The target is a putative pre-16S rRNA nuclease from a Myxococcales bacterium, with this sequence: MTRYLAVDLGARKTGLAWCGATHLVEALDVVPTAQLSQAIRRWVTDLEIDILVYGLPLRAGKLAGAAKKVRREARLMAAQFELPVEFVDETGTTDEAMQRPGSKGLDARAAALILQRYLDQGPWRPERKTDG

The starting minibinder had this sequence: SFLELLRENPGPDASRLYVLFIRELRRERRLGRLSREEVEAYIAQFKEVMLAYAEEDDDEDDPEVYEAYLRRLEAIAQ

Predicted complex (target, then binder):
Amino acid sequence: MTRYLAVDLGARKTGLAWCGATHLVEALDVVPTAQLSQAIRRWVTDLEIDILVYGLPLRAGKLAGAAKKVRREARLMAAQFELPVEFVDETGTTDEAMQRPGSKGLDARAAALILQRYLDQGPWRPERKTDG
Amino acid sequence: SFLELLRENPGPDASRLYVLFIRELRRERRLGRLSREEVEAYIAQFKEVMLAYAEEDDDEDDPEVYEAYLRRLEAIAQ
Repeated sequence: MTRYLAVDLGARKTGLAWCGATHLVEALDVVPTAQLSQAIRRWVTDLEIDILVYGLPLRAGKLAGAAKKVRREARLMAAQFELPVEFVDETGTTDEAMQRPGSKGLDARAAALILQRYLDQGPWRPERKTDG
Repeated sequence: SFLELLRENPGPDASRLYVLFIRELRRERRLGRLSREEVEAYIAQFKEVMLAYAEEDDDEDDPEVYEAYLRRLEAIAQ
């Protein structure tokens, strides 16, 4: 059963969530973004993570400047840990997390919603230019 | 060939293609099934695949991402 670590990448803070064999999504932690590689190494090892899932701050469903930066950072992380990365449109996940009480910090709860969206809808894919 | 199959079925993101190629090449090298020269030939073929993929997707890639994957591949040849 595939095990996922979700990442809500922010400029200063990053939220983390995960799910395993039960597919019950759990908010994990909020870490300083400067410490993200160390946190991912720990959680990938401890939770035996197979795939990283990053939220993309898309604009009208399109990959734009901020989302391109997140995708580049995710792909560097994928190279570092030799784990595939997959993406999800994160539109509205922070607002939804603010409306729900929880024991974990806001960014970790947003990461949990990112992961739930991935499980419900599958990964985001860019429209291929030649496919129209 | 293995590379052609990966190119034709890249998955949801190019990182899957690159990670699977690195893992499989390392596995074959560790099992003694590939010489250094054969590994280098596979890396050269993979570079052609990466170039073709980048030309198709103009939203693709910082050179930094490309170099990160190449460093991992070149370590396998040693």

All the structures and outcomes described here are model predictions, and none has been checked by experiment.

Round 1 combined S15R, R26Y and E60Q in the binder, and the variant was predicted to bind far worse. In the second helix, S15 had hydrogen-bonded to the backbone of target V85, and R26 had formed a salt bridge with target E82. Binder E60 had no stable contact. The variant could not be placed reliably on the target, so no single substitution could be blamed.

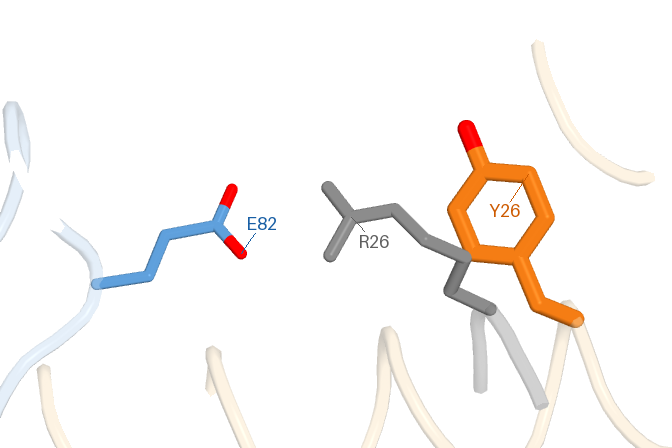
R26Y near target E82, with the variant overlaid on the earlier pose; old side chains are gray, new ones orange and target residues blue. The close-ups each come from a single predicted structure, whose polar contacts are dashed; the text follows the consensus of the predictions, so the two can differ.

Round 2 tried D62E, V65F and R72Q, all in the binder's fourth helix, and the calculation strongly disfavored them. D62 had paired with target R72, and V65 had rested against target R75 and L76. The binder's own R72 had reached target A79, Q80 and E82. Changing length, bulk and charge together left no dependable binding pose.

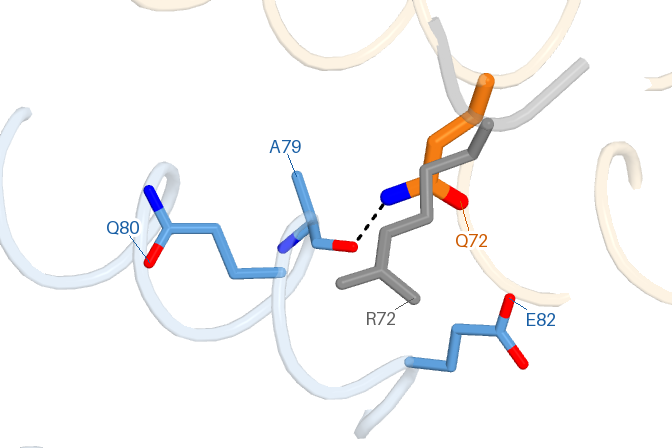
Binder R72Q with target A79, Q80 and E82.

In round 3, P63L was expected to enhance affinity, and the variant became the parent sequence. Neither side chain made a steady target contact, but leucine suits a helix better than proline and may have changed how the fourth helix settled. Binder Y18, V19 and I22 gained packing against target A79, P84 and E82, respectively, while binder R72 let go of E82 and the Q80 backbone.

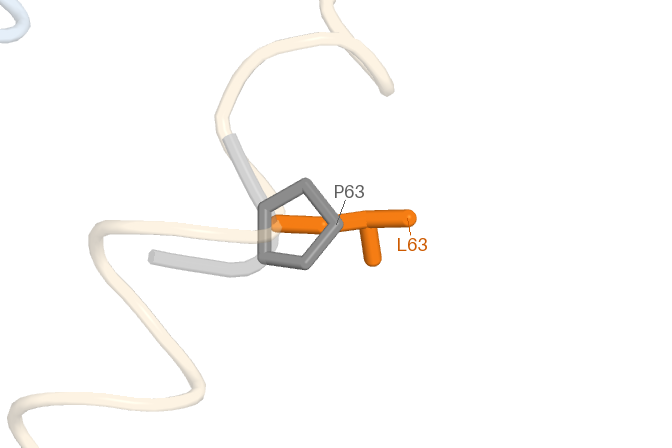
Binder P63L, with no target residue near enough to show.

Round 4 lengthened an acidic side chain in the loop before the second helix with D13E, which was predicted to bind much worse. The aspartate had paired with target R75 and lain against F87. The glutamate kept R75 and reached target R71 and P126, but left F87. Binder Y18 and I22 lost their packing, and binder D57 lost its salt bridge to R71. In this sequence, the extra reach seemed to come at the expense of the surrounding fit.

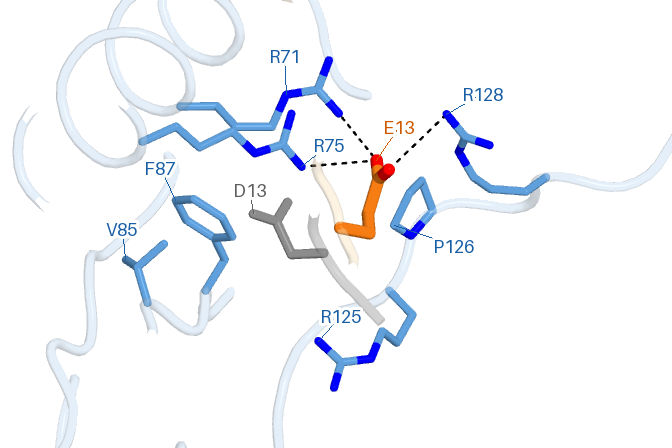
Binder D13E among target residues including R71, R75, F87 and P126.

Round 5 brought P12G, D13R and R72K, a set expected to hurt considerably. Binder position 12 only grazed the target before and after. R13 gave up the aspartate's contacts with target R75 and F87, while K72 moved from target A79 to Q80 and E82. Binder Y18 and I22 again lost their packing. A positive charge facing R75 was a plausible cause, though it was not tested alone.

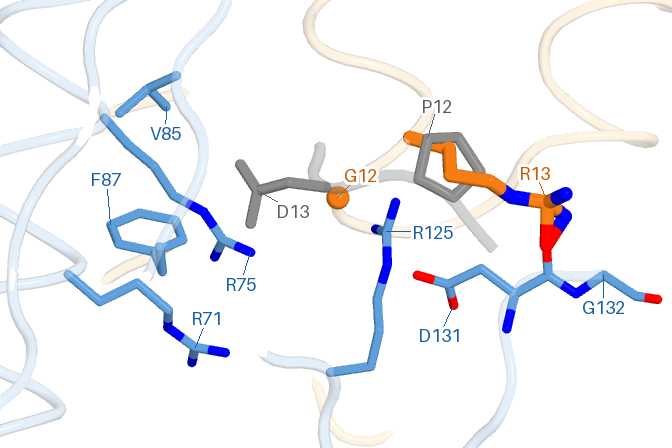
Binder D13R and P12G near target R71, R75, F87 and R125.

R26D, in round 6, was strongly disfavored by the calculation. The salt bridge to target E82 disappeared and the binder shifted, with its R16, Y18 and V19 losing packing against target P84, A79 and E82. A short acid probably could not replace a long, positive side chain opposite a glutamate.

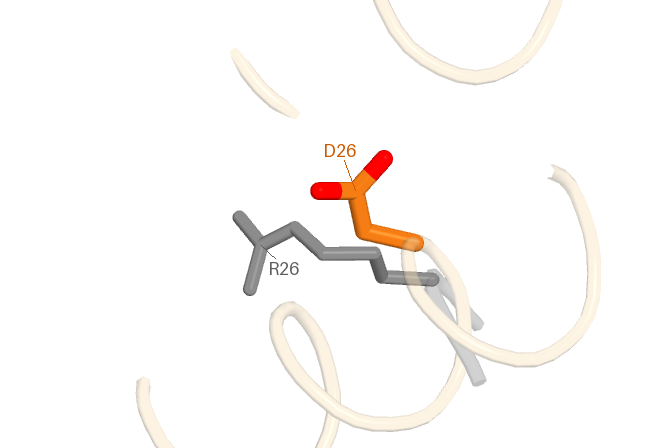
Binder R26D, with the old binder overlaid on the new pose and no target residue near enough to show.

Round 7 made the substitution I22V, which was expected to reduce affinity. The isoleucine, in the second helix, had packed against target E82, whereas the valine scarcely reached it. Even a charged residue offers a hydrocarbon stem to pack against, and valine was apparently too short to use it.

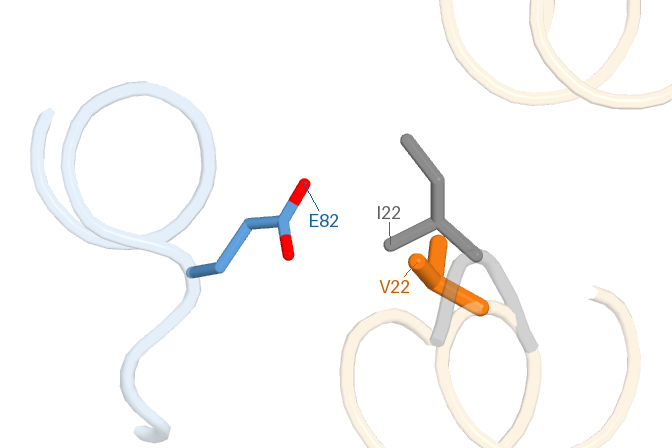
Binder I22V beside target E82.

Round 8 combined P12A, Y42D and A52R. This variant was predicted to bind better and became the parent sequence. A12 lost the proline's faint touch on target R125, and position 42 had no steady contact in either form. In the third helix, R52 reached target T130, which the alanine had not. Binder Y53 and D57 engaged target R128, D57 lost its pairing with R75, and binder D58 gained a backbone hydrogen bond to target K68. A better hold on the target's C-terminal loop may have helped, but the credit could not be divided among the substitutions.

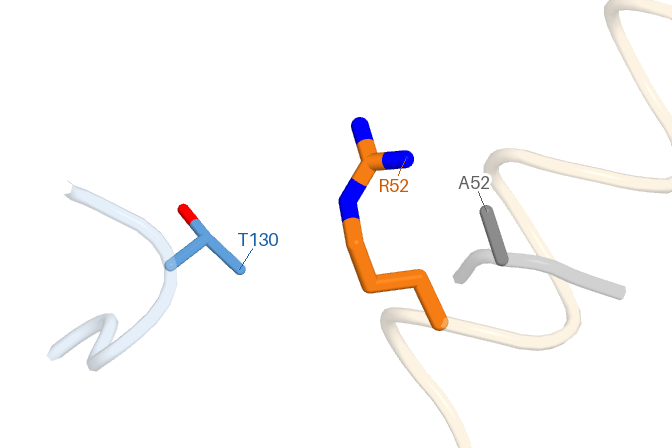
Binder A52R beside target T130.

In round 9, Y69F removed a hydroxyl from the fourth helix, and predicted binding was far worse. The tyrosine had hydrogen-bonded to the backbone of target R75 and packed against R75 and A79. Phenylalanine kept only A79, and the salt bridge from binder R23 to target E82 also went. The hydroxyl probably held the ring in place against the target helix.

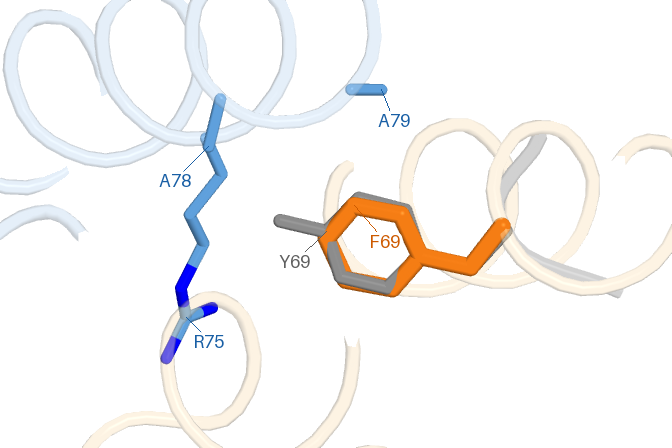
Binder Y69F with target R75, A78 and A79.

Round 10 tested Y66W, which left predicted binding essentially unchanged, so the parent sequence stayed. Both rings, in the fourth helix, only brushed target R75. The larger one apparently found little extra surface to use.

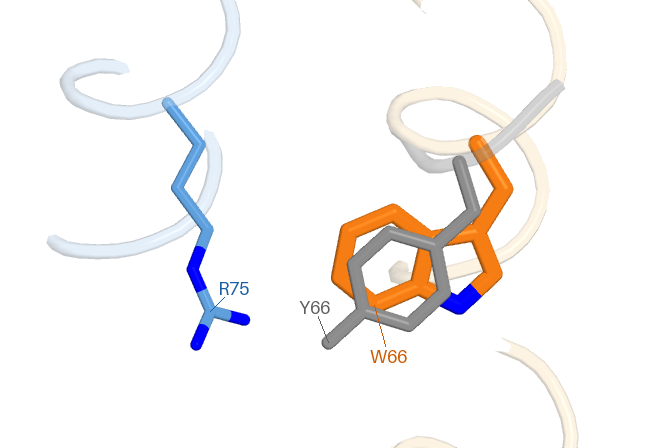
Binder Y66W beside target R75.

Round 11 returned to D13E, and this time the calculation favored it, making it part of the parent sequence. The glutamate kept both the salt bridge to target R75 and the packing against F87, without the losses seen in round 4. Those unchanged contacts did not explain the gain. The parent sequence had since acquired P12A, Y42D and A52R, and the neighboring alanine may have let the loop accommodate a longer side chain.

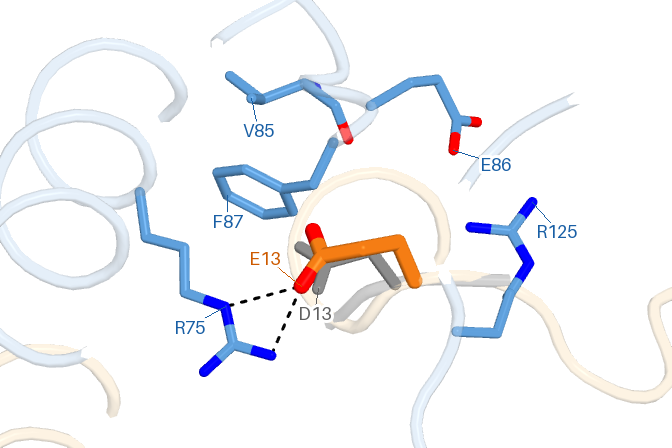
Binder D13E with target R75, V85, E86, F87 and R125.

Round 12 repeated Y69F, now alongside E13, and it was predicted to bind worse. The ring again kept target A79 but lost R75, and binder R23 again lost its salt bridge to target E82. The penalty was smaller than before, but both backgrounds pointed to a role for the hydroxyl.

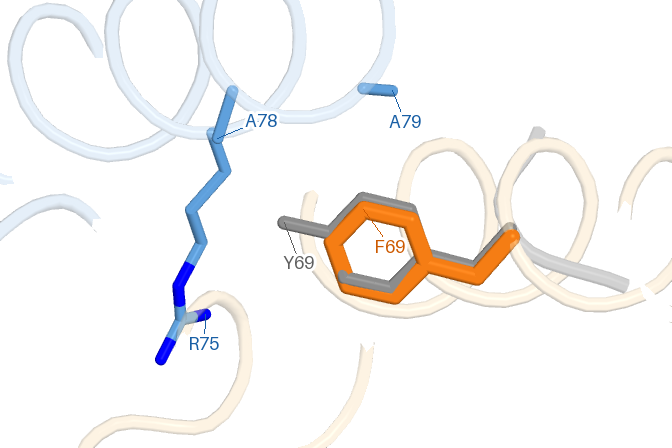
Binder Y69F near target R75, A78 and A79.

L17P, R26K and R72K made up round 13 and were expected to reduce affinity sharply. K26 preserved the salt bridge to target E82, and K72 left target A79 for E82. Meanwhile, binder E13 and R23 lost their salt bridges to target R75 and E82, and Y18 came off A79. Position 17 had no steady contact either way, but a proline there could have distorted the second helix. Its effect could not be separated from that of the lysines.

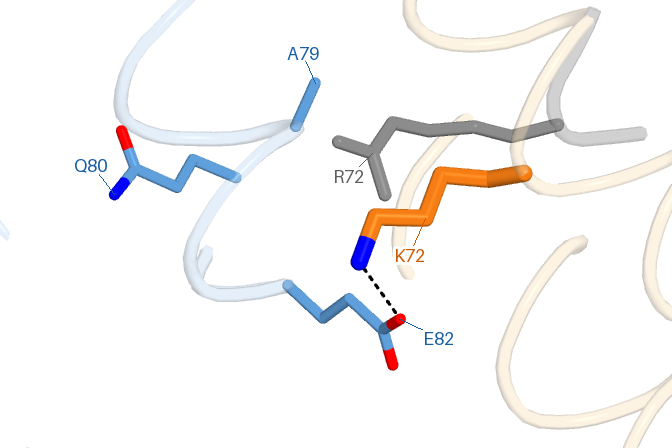
Binder R72K with target A79, Q80 and E82.

Round 14 introduced D62A alone, which was expected to hurt badly. The aspartate had formed salt bridges with target R71 and R75, while the alanine made no lasting contact. Binder R23 also lost its salt bridge to target E82, and D59 came away from target K68. The acid appeared to anchor the fourth helix to this positive patch.

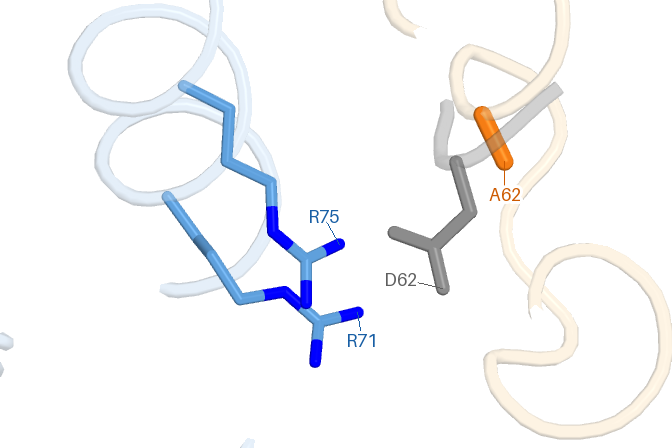
Binder D62A with target R71 and R75.

In round 15, S15T, R26K and D62A together were heavily disfavored by the calculation. T15 lost the serine's hydrogen bond to the backbone of target V85 and only skimmed R75, A78 and L83. K26 still paired with target E82, and A62 again made no steady contact. Binder D57 and D59 picked up target R75, but E13 lost both R75 and F87. Since D62A was already costly alone, this said little about the other substitutions.

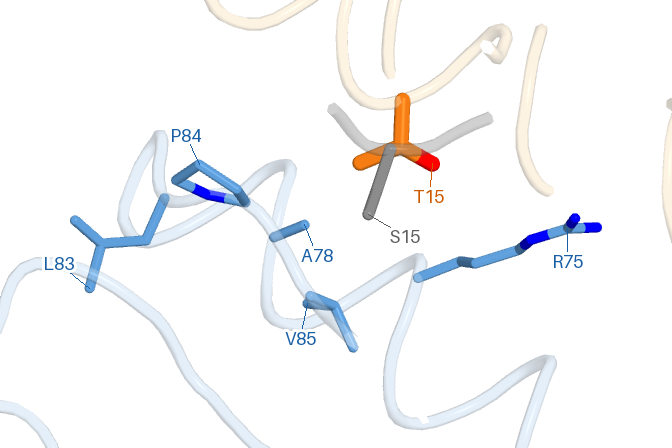
Binder S15T with target R75, A78, L83, P84 and V85.

D61S, in round 16, was expected to make no real difference and was not kept. Aspartate and serine both lay against target R72 from the fourth helix. Unlike its neighbor D62, this acid had no salt bridge in the parent sequence, which may explain why its charge was dispensable.

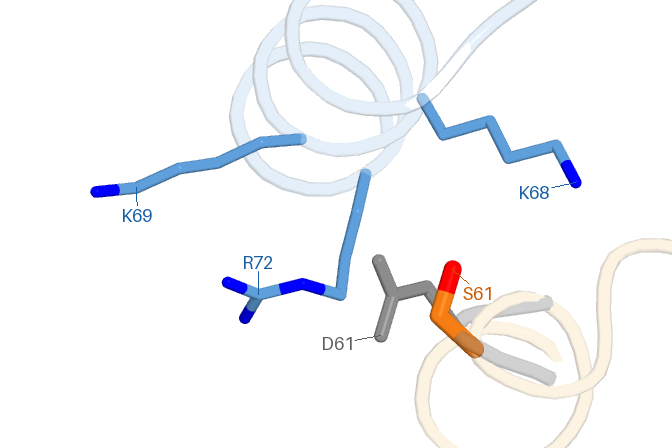
Binder D61S with target K68, K69 and R72.

The best design was therefore the one from round 11, carrying P12A, D13E, Y42D, A52R and P63L. It was predicted to bind far better than the starting design, with a confidently modelled interface, and had this sequence: SFLELLRENPGAEASRLYVLFIRELRRERRLGRLSREEVEADIAQFKEVMLRYAEEDDDEDDLEVYEAYLRRLEAIAQ

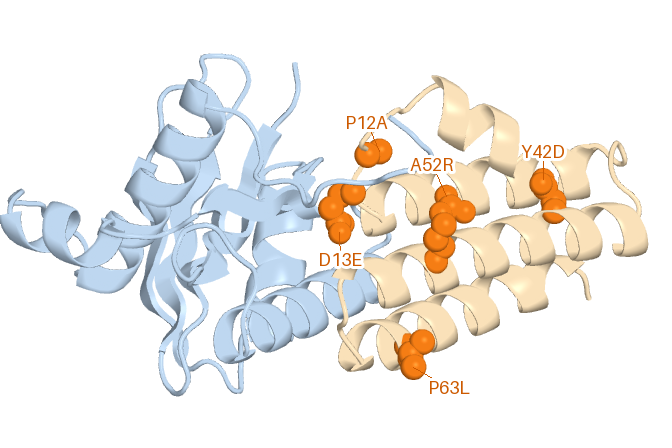
The final complex, with the target pale blue, the binder pale orange and side chains that differ from the start shown as orange spheres.

Against this target, the predictions favored acidic side chains facing the basic helix that carries R71 and R75. Binder D62 was the clearest case, with D57 and D59 also pairing with target R71. Binder position 13 suited an acid that met both R75 and F87, with glutamate preferred only in the later background. Binder position 69 called for tyrosine, whose ring packed against the target helix while its hydroxyl bonded to the R75 backbone.

Around target E82, the calculation favored a positive side chain at binder position 26 and the reach of isoleucine at 22. Binder S15, Y18, V19 and R23 filled out the contacts from target A79 to V85, and R52, Y53 and E56 met the loop at R128 and T130, though none was varied alone. Away from direct contact, leucine was preferred to proline at binder position 63, while positions 61 and 66 tolerated the changes tried. The predictions argued against an acid at 26, a shorter side chain at 22, and removing either the charge at 62 or the hydroxyl at 69.